The target is a DUF488 domain-containing protein from Alphaproteobacteria.

Target sequence: MILTSSWFTPLPADHLHIGISRGVPRGMKAGYKRYLKLNPGPWFNSCRTPKEYFDRYYGEILKPLDSARTVEEILQLADGKIPVLVCFESIKPESGWCDRALVSTWLHDELGMEVCEFGHEHLGHGWQHPKLDPALRKPLAP

Starting nanobody, numbered sequentially along the chain: EVQLVESGGGVVQPGGSLRLSCVASRITFRLYAMAWYRQTPGNQRDWLATIIRDDKTSYADSVKGRFTVSRDNAKNTVYLQMNSLRPEDTALYYCRDYAGNYWGQGTLVTVSS

Computed backbone of the complex, before any changes:
Amino acid sequence: MILTSSWFTPLPADHLHIGISRGVPRGMKAGYKRYLKLNPGPWFNSCRTPKEYFDRYYGEILKPLDSARTVEEILQLADGKIPVLVCFESIKPESGWCDRALVSTWLHDELGMEVCEFGHEHLGHGWQHPKLDPALRKPLAP
Amino acid sequence: EVQLVESGGGVVQPGGSLRLSCVASRITFRLYAMAWYRQTPGNQRDWLATIIRDDKTSYADSVKGRFTVSRDNAKNTVYLQMNSLRPEDTALYYCRDYAGNYWGQGTLVTVSS
Repeated sequence: MILTSSWFTPLPADHLHIGISRGVPRGMKAGYKRYLKLNPGPWFNSCRTPKEYFDRYYGEILKPLDSARTVEEILQLADGKIPVLVCFESIKPESGWCDRALVSTWLHDELGMEVCEFGHEHLGHGWQHPKLDPALRKPLAP
Repeated sequence: EVQLVESGGGVVQPGGSLRLSCVASRITFRLYAMAWYRQTPGNQRDWLATIIRDDKTSYADSVKGRFTVSRDNAKNTVYLQMNSLRPEDTALYYCRDYAGNYWGQGTLVTVSS
């Protein structure tokens, strides 16, 4: 099981923050891990639209990775805890889209995994993930 | 729900071969991504191999070139062909369904003289 959240969301003791953003919050306490292969490229601040960002992230970050190996590396980092992939954006709609949602779409399409937002599992996963830009959302294939 | 049953484990000499099977029961149309893992006592499960749609495969470095994952969708079965077996391959072998996060009960492989 892999979930998504923000850096700022408190987690139960059996869950682990795994950062996929280029940075970590200032003053963040120990007890997190980072999975750097999912960091966005240097272009992360220069895309003009959610579609442009999605295309860059998929083409440059996700496409070169092996999905099964990526899942295994994340599980190993979590060391028996439930890994929670985090970036800075909160669940609030005005906080915008986040890389964690793009990872959720990728793992759905590659492996059929249900990678939901922690505490908001009813909102969906993959192409329905709550932090996917609304213009990119589409029905999940059966 | 999915139930996974591994079979084909046993005792084999070093350098030998063994073919494991994983049969999915109750659901015949949802084997999109399946994996093999193994576990030794006191350790976490180690990922070995994954097969996804279009029979694309991925392997852990420790087994690449020796193990081959395959499947037969008509039989709802995933296979792990294990060649050039070594004593360190001795473990309980599990299959996994990624979509539902289902695991089998495991089949024991012992590699010894």

All structures and binding outcomes here are computed predictions, not laboratory measurements.

The first variant carries Ser58Arg in the binder's CDR2, where the serine hydrogen-bonds to target Asp66. Predicted binding with Ser58Arg worsens sharply, and no reliable bound pose emerges. Although arginine could in principle pair with aspartate, its long side chain may not fit where the serine sits.

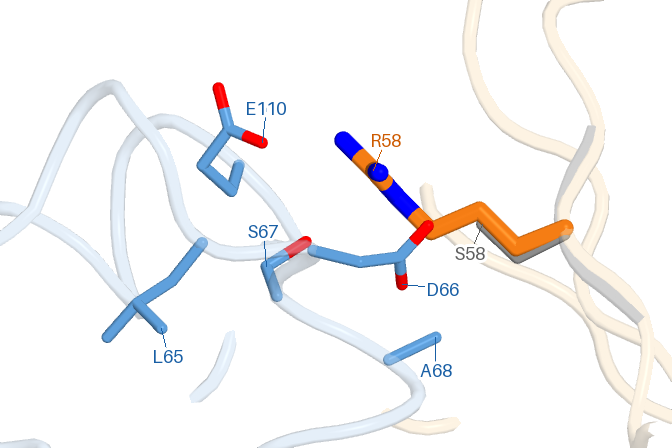
Ser58Arg laid onto the earlier design's pose near target Asp66 and Ala68, with the old side chain gray, the new one orange and target residues blue. Here and below, any dashes link polar atoms that lie close in one sampled model; the text counts only contacts that most of the models share.

Ala33Phe enlarges a CDR1 residue that rests against target Leu111. It seems from the prediction that this variant binds far less strongly than the starting design. Its position on the target becomes uncertain. Phenylalanine suits leucine chemically, but a space filled by a methyl group probably cannot take a ring.

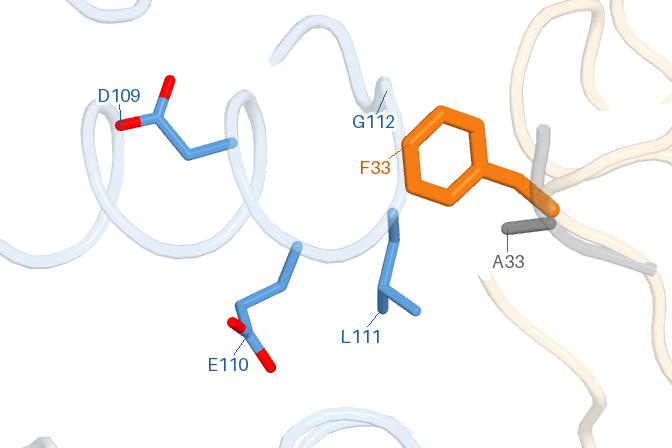
Ala33Phe laid onto the earlier design's pose, beside target Glu110, Leu111 and Gly112.

Lys56Arg changes a CDR2 lysine that only grazes target Glu110. Carrying this mutation, the modelled complex appears more stable than the starting one. Arg56 forms a salt bridge with Glu110, probably because its broad guanidinium group reaches the carboxylate more readily. This variant becomes the best design so far.

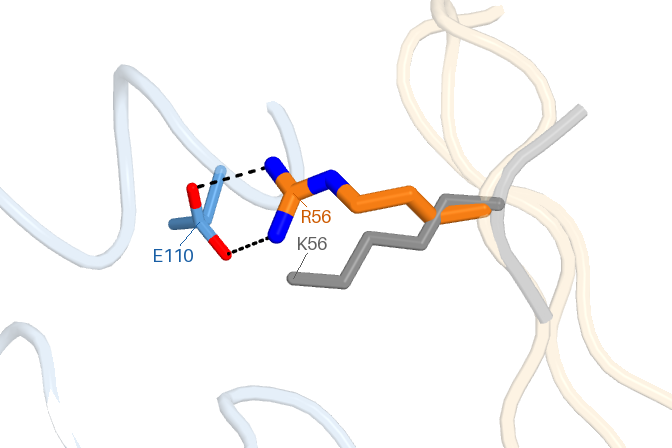
Lys56Arg beside target Glu110.

Ile52Leu and Asp55Gly come together in CDR2. Ile52 brushes target Glu110 and Leu111, while Asp55 has no lasting target contact. The pair is predicted to make a better binder, and both are kept. Leu52 now packs against Leu111, and Gly55 stays out of contact. Leucine's shape may fit better, or glycine may ease the loop's turn, but neither can be credited alone.

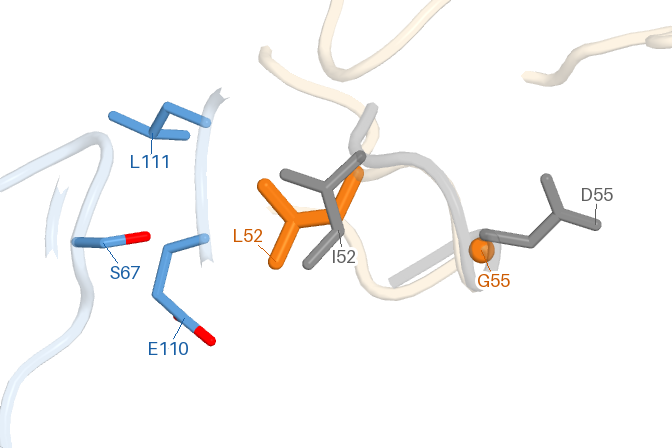
Ile52Leu and Asp55Gly, with target Ser67, Glu110 and Leu111.

Ser58Ile replaces the binder's hydrogen-bond partner for target Asp66 with a branched hydrocarbon. With it present, the binder's hold is expected to loosen greatly. No dependable pose is found. Isoleucine cannot donate a side-chain hydrogen bond and may crowd the aspartate.

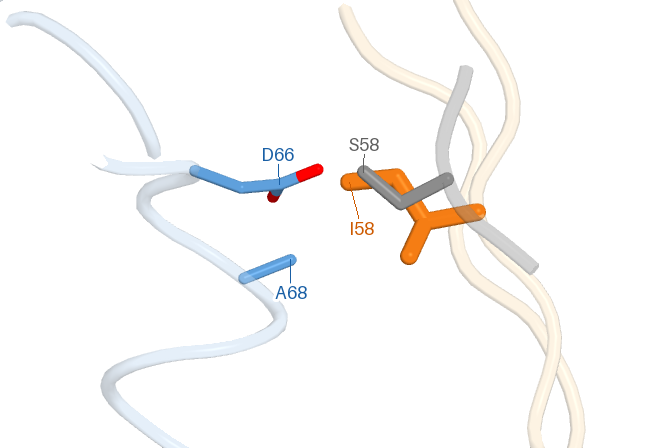
Ser58Ile near target Asp66 and Ala68.

Ala99Gly removes a CDR3 methyl group that lies against target Gly112. Predicted binding shows no clear movement, and alanine stays. Gly99 only skims Gly112 and Glu114, and binder Tyr32 loses touch with Leu111. In exchange, binder Leu31 meets target Pro142, while the Ala33 backbone and Arg53 hydrogen-bond to the backbones of target Leu111 and Asp109, respectively. These shifts may cancel out.

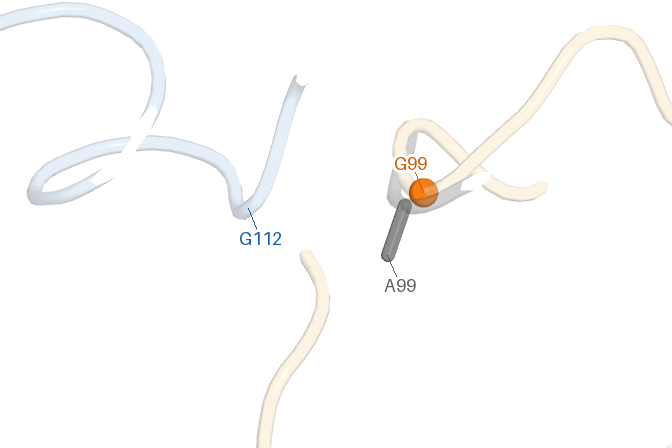
Ala99Gly beside target Gly112.

Ser58Tyr exchanges the serine facing target Asp66 for an aromatic residue that also bears a hydroxyl. Predicted binding worsens markedly, with no trustworthy pose. The ring would carry the hydroxyl much farther from the backbone, so keeping the functional group is apparently not enough.

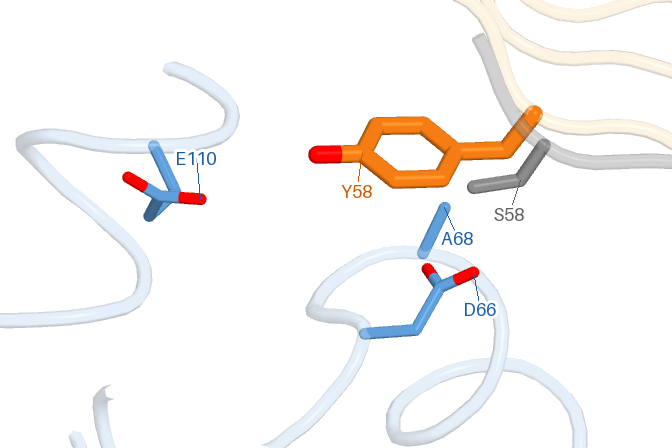
Ser58Tyr near target Asp66, Ala68 and Glu110.

Ser58Val puts a compact, nonpolar residue in place of the same hydrogen-bonding serine. This variant seems, in the model, to bind much less strongly than the best design so far. Val58 packs against target Asp66 and Ala68, but the hydrogen bond is gone. Nonpolar contact is probably a poor trade beside a carboxylate.

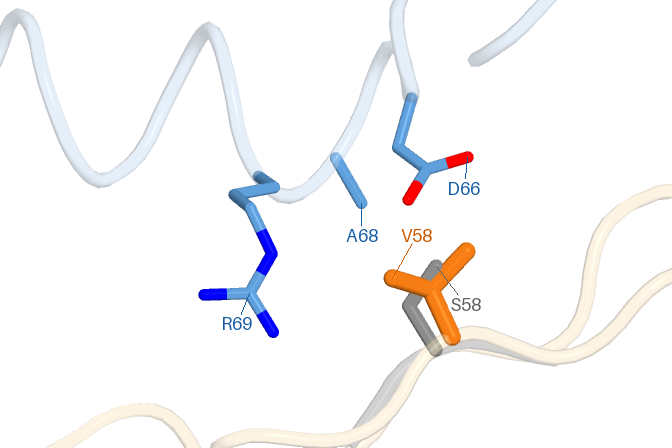
Ser58Val with target Asp66, Ala68 and Arg69.

Leu52Val and Ser58Asn alter two CDR2 contacts, the packing against target Leu111 and the hydrogen bond to Asp66. Carrying both, the predicted complex appears far less stable. Val52 scarcely reaches Glu110 and Leu111, whereas Asn58 still hydrogen-bonds to Asp66 and also presses against it. Lost packing, the larger amide or both could be responsible. Keeping that hydrogen bond does not by itself preserve predicted binding.

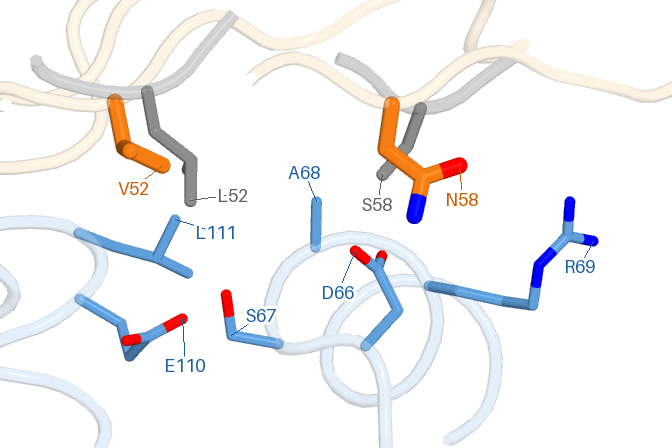
Leu52Val and Ser58Asn, with target Asp66, Ala68, Glu110 and Leu111.

Ser58Glu places an acid where the serine bonds to target Asp66. The prediction marks it as probably a much worse binder and gives no convincing pose. Glutamate adds length and would bring two negative charges together, both plausible costs.

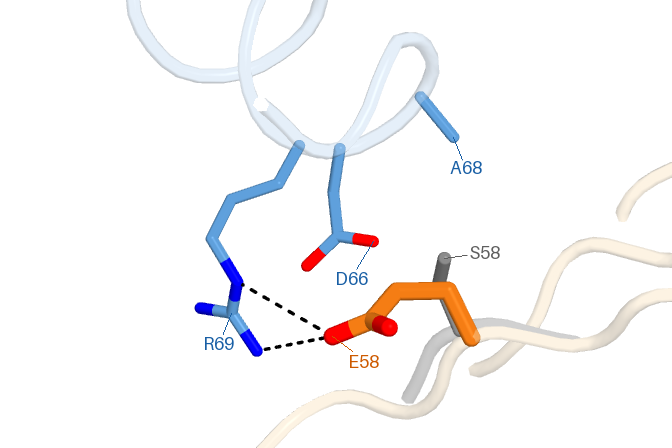
Ser58Glu near target Asp66, Ala68 and Arg69.

Arg30Ser and Leu52Ser shorten two binder side chains. Arg30, in CDR1, hydrogen-bonds to the backbone of target Pro142, and Leu52 packs against Leu111. With both mutations present, the hold is expected to loosen considerably. Ser30 makes no stable contact, and Ser52 only brushes Glu110. Binder Tyr32 also leaves target Leu111 and Gly112, and Ala99 leaves Gly112. This suggests that the whole patch slackens, though the share of each mutation is unknown.

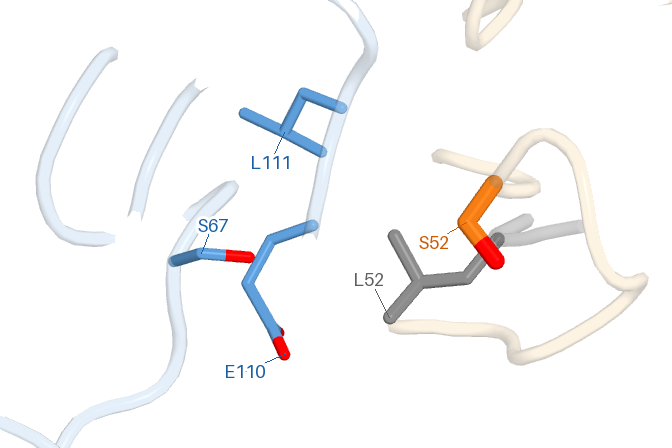
Leu52Ser with target Ser67, Glu110 and Leu111.

Met34Val changes a CDR1 residue with no sustained target contact. The direction of predicted binding is upward, and this variant becomes the best design so far. Val34 does not engage the target either, but binder Tyr98 gains packing against target Val71 and a hydrogen bond to Glu72. Position 34 usually points into a nanobody's core, so valine may act indirectly by shifting the loops.

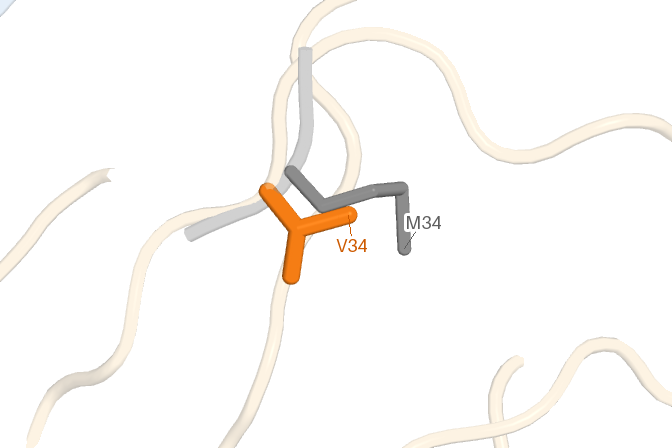
Met34Val, with no target residue close enough to be drawn.

Tyr98Lys replaces the CDR3 tyrosine that lies against target Val71, Leu111 and Met113 and hydrogen-bonds to Glu72. Predicted binding worsens steeply, and the binder can no longer be placed with confidence. Lysine could pair with Glu72, but a flexible, charged chain is probably a poor substitute for a ring among three hydrophobic residues.

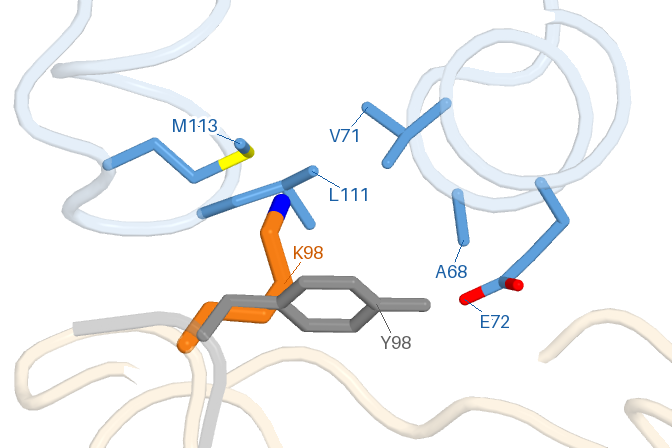
Tyr98Lys laid onto the earlier design's pose, among target Val71, Glu72, Leu111 and Met113.

Arg96Met removes the charge from a CDR3 residue that forms a salt bridge with target Glu72. This variant is predicted to bind about as strongly as the best design so far, and arginine stays. Met96 makes no lasting contact, binder Tyr37 stops packing against Glu72, and Tyr98 loses its Val71 contact and Glu72 hydrogen bond. These interactions seem dispensable, so the new Tyr98 contacts may not explain the gain from Met34Val.

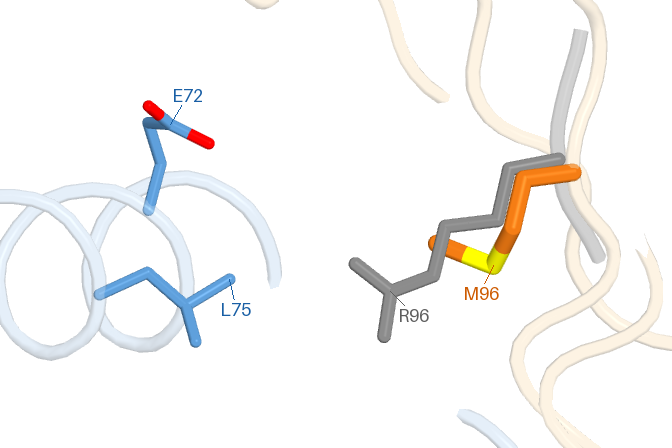
Arg96Met near target Glu72 and Leu75.

Tyr59Trp enlarges a CDR2 residue whose backbone hydrogen-bonds to target Arg69. Carrying it, the modelled complex appears about as stable as before, and the mutation is not adopted. Trp59 makes the same bond, as is reasonable for a contact that does not use the side chain.

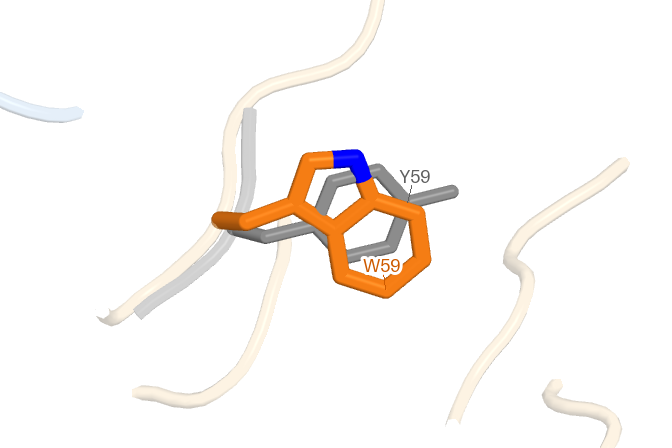
Tyr59Trp, with no target residue near enough to be drawn.

Ala99Thr adds a hydroxyl and a methyl group to the CDR3 residue touching target Gly112. The prediction suggests a neutral change, so alanine is retained. Thr99 still packs against Gly112, while the salt bridge from binder Arg96 to target Glu72 disappears. Position 99 appears to tolerate several small residues, and that bridge again looks optional.

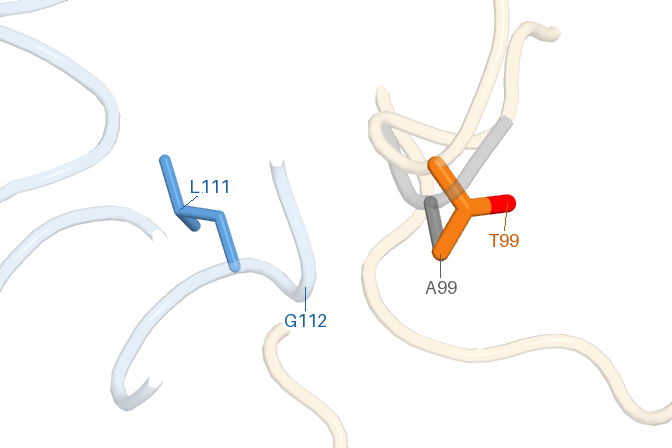
Ala99Thr beside target Leu111 and Gly112.

Tyr32Arg in CDR1 and Leu52Asp in CDR2 put charges on two residues that pack against target Leu111, with Tyr32 also touching Gly112. With both present, the binder's hold is expected to weaken greatly. Arg32 finds no steady partner, and Asp52 sits near the like-charged Glu110. The Arg96 salt bridge and the contact of Tyr98 with Val71 are also lost. Uncovering Leu111 and adding repulsion probably both matter, but the two mutations cannot be separated.

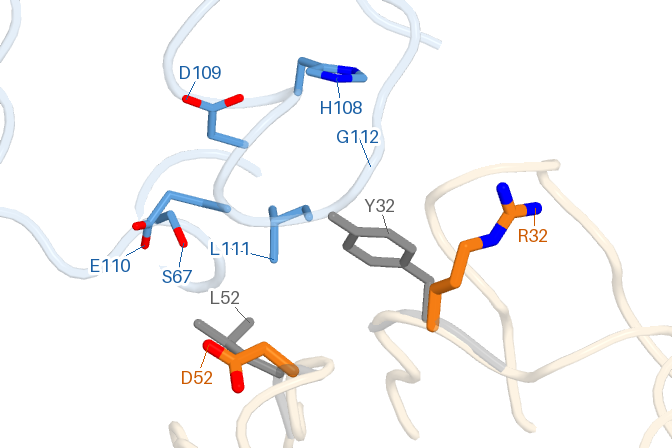
Tyr32Arg and Leu52Asp, with target Asp109, Glu110, Leu111 and Gly112.

The best design overall carries Met34Val, Ile52Leu, Asp55Gly and Lys56Arg. It is predicted to bind far better than the starting nanobody, with a confidently modelled interface.

Final sequence: EVQLVESGGGVVQPGGSLRLSCVASRITFRLYAVAWYRQTPGNQRDWLATILRDGRTSYADSVKGRFTVSRDNAKNTVYLQMNSLRPEDTALYYCRDYAGNYWGQGTLVTVSS

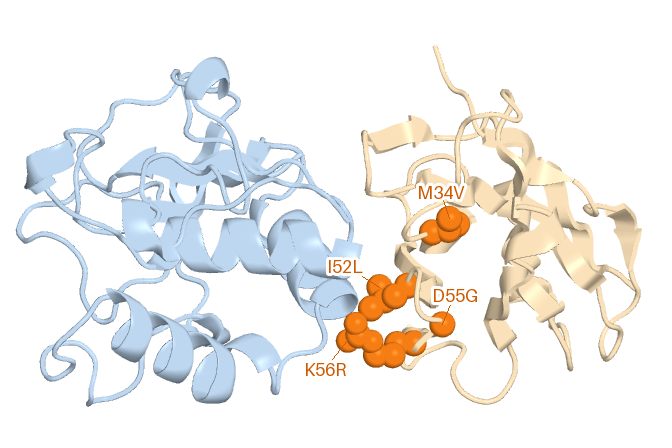
The whole final complex, with the target pale blue, the binder pale orange and the side chains that differ from the start as orange spheres.

Against this target, the predictions favor a hydrophobic enclosure for Leu111, which lies at the end of a helix. The binder builds it from Tyr32, a small Ala33, Leu52 and the ring of Tyr98, which also reaches target Val71 and Met113. Bulk at position 33 and lysine at 98 are disfavored, as is every combination tried that shortens Leu52 or makes it polar.

Around this patch, the predictions favor arginine at binder position 56 for target Glu110 and serine at 58 for Asp66. Every variant that replaces this serine fares far worse, whether the new residue is charged, polar or nonpolar. Binder Tyr37, Trp47, Thr50, Asp61 and the backbone of Tyr59 engage the target helix bearing Ala68, Arg69 and Glu72, although of these only position 59 is varied.

Positions 59, 96 and 99 accept the substitutions tried with little predicted effect. Away from direct contact, valine is favored at 34, and glycine at 55 is supported only together with Leu52. Above all, the predictions favor keeping Leu111 covered without crowding it, and keeping bulk and negative charge away from Asp66.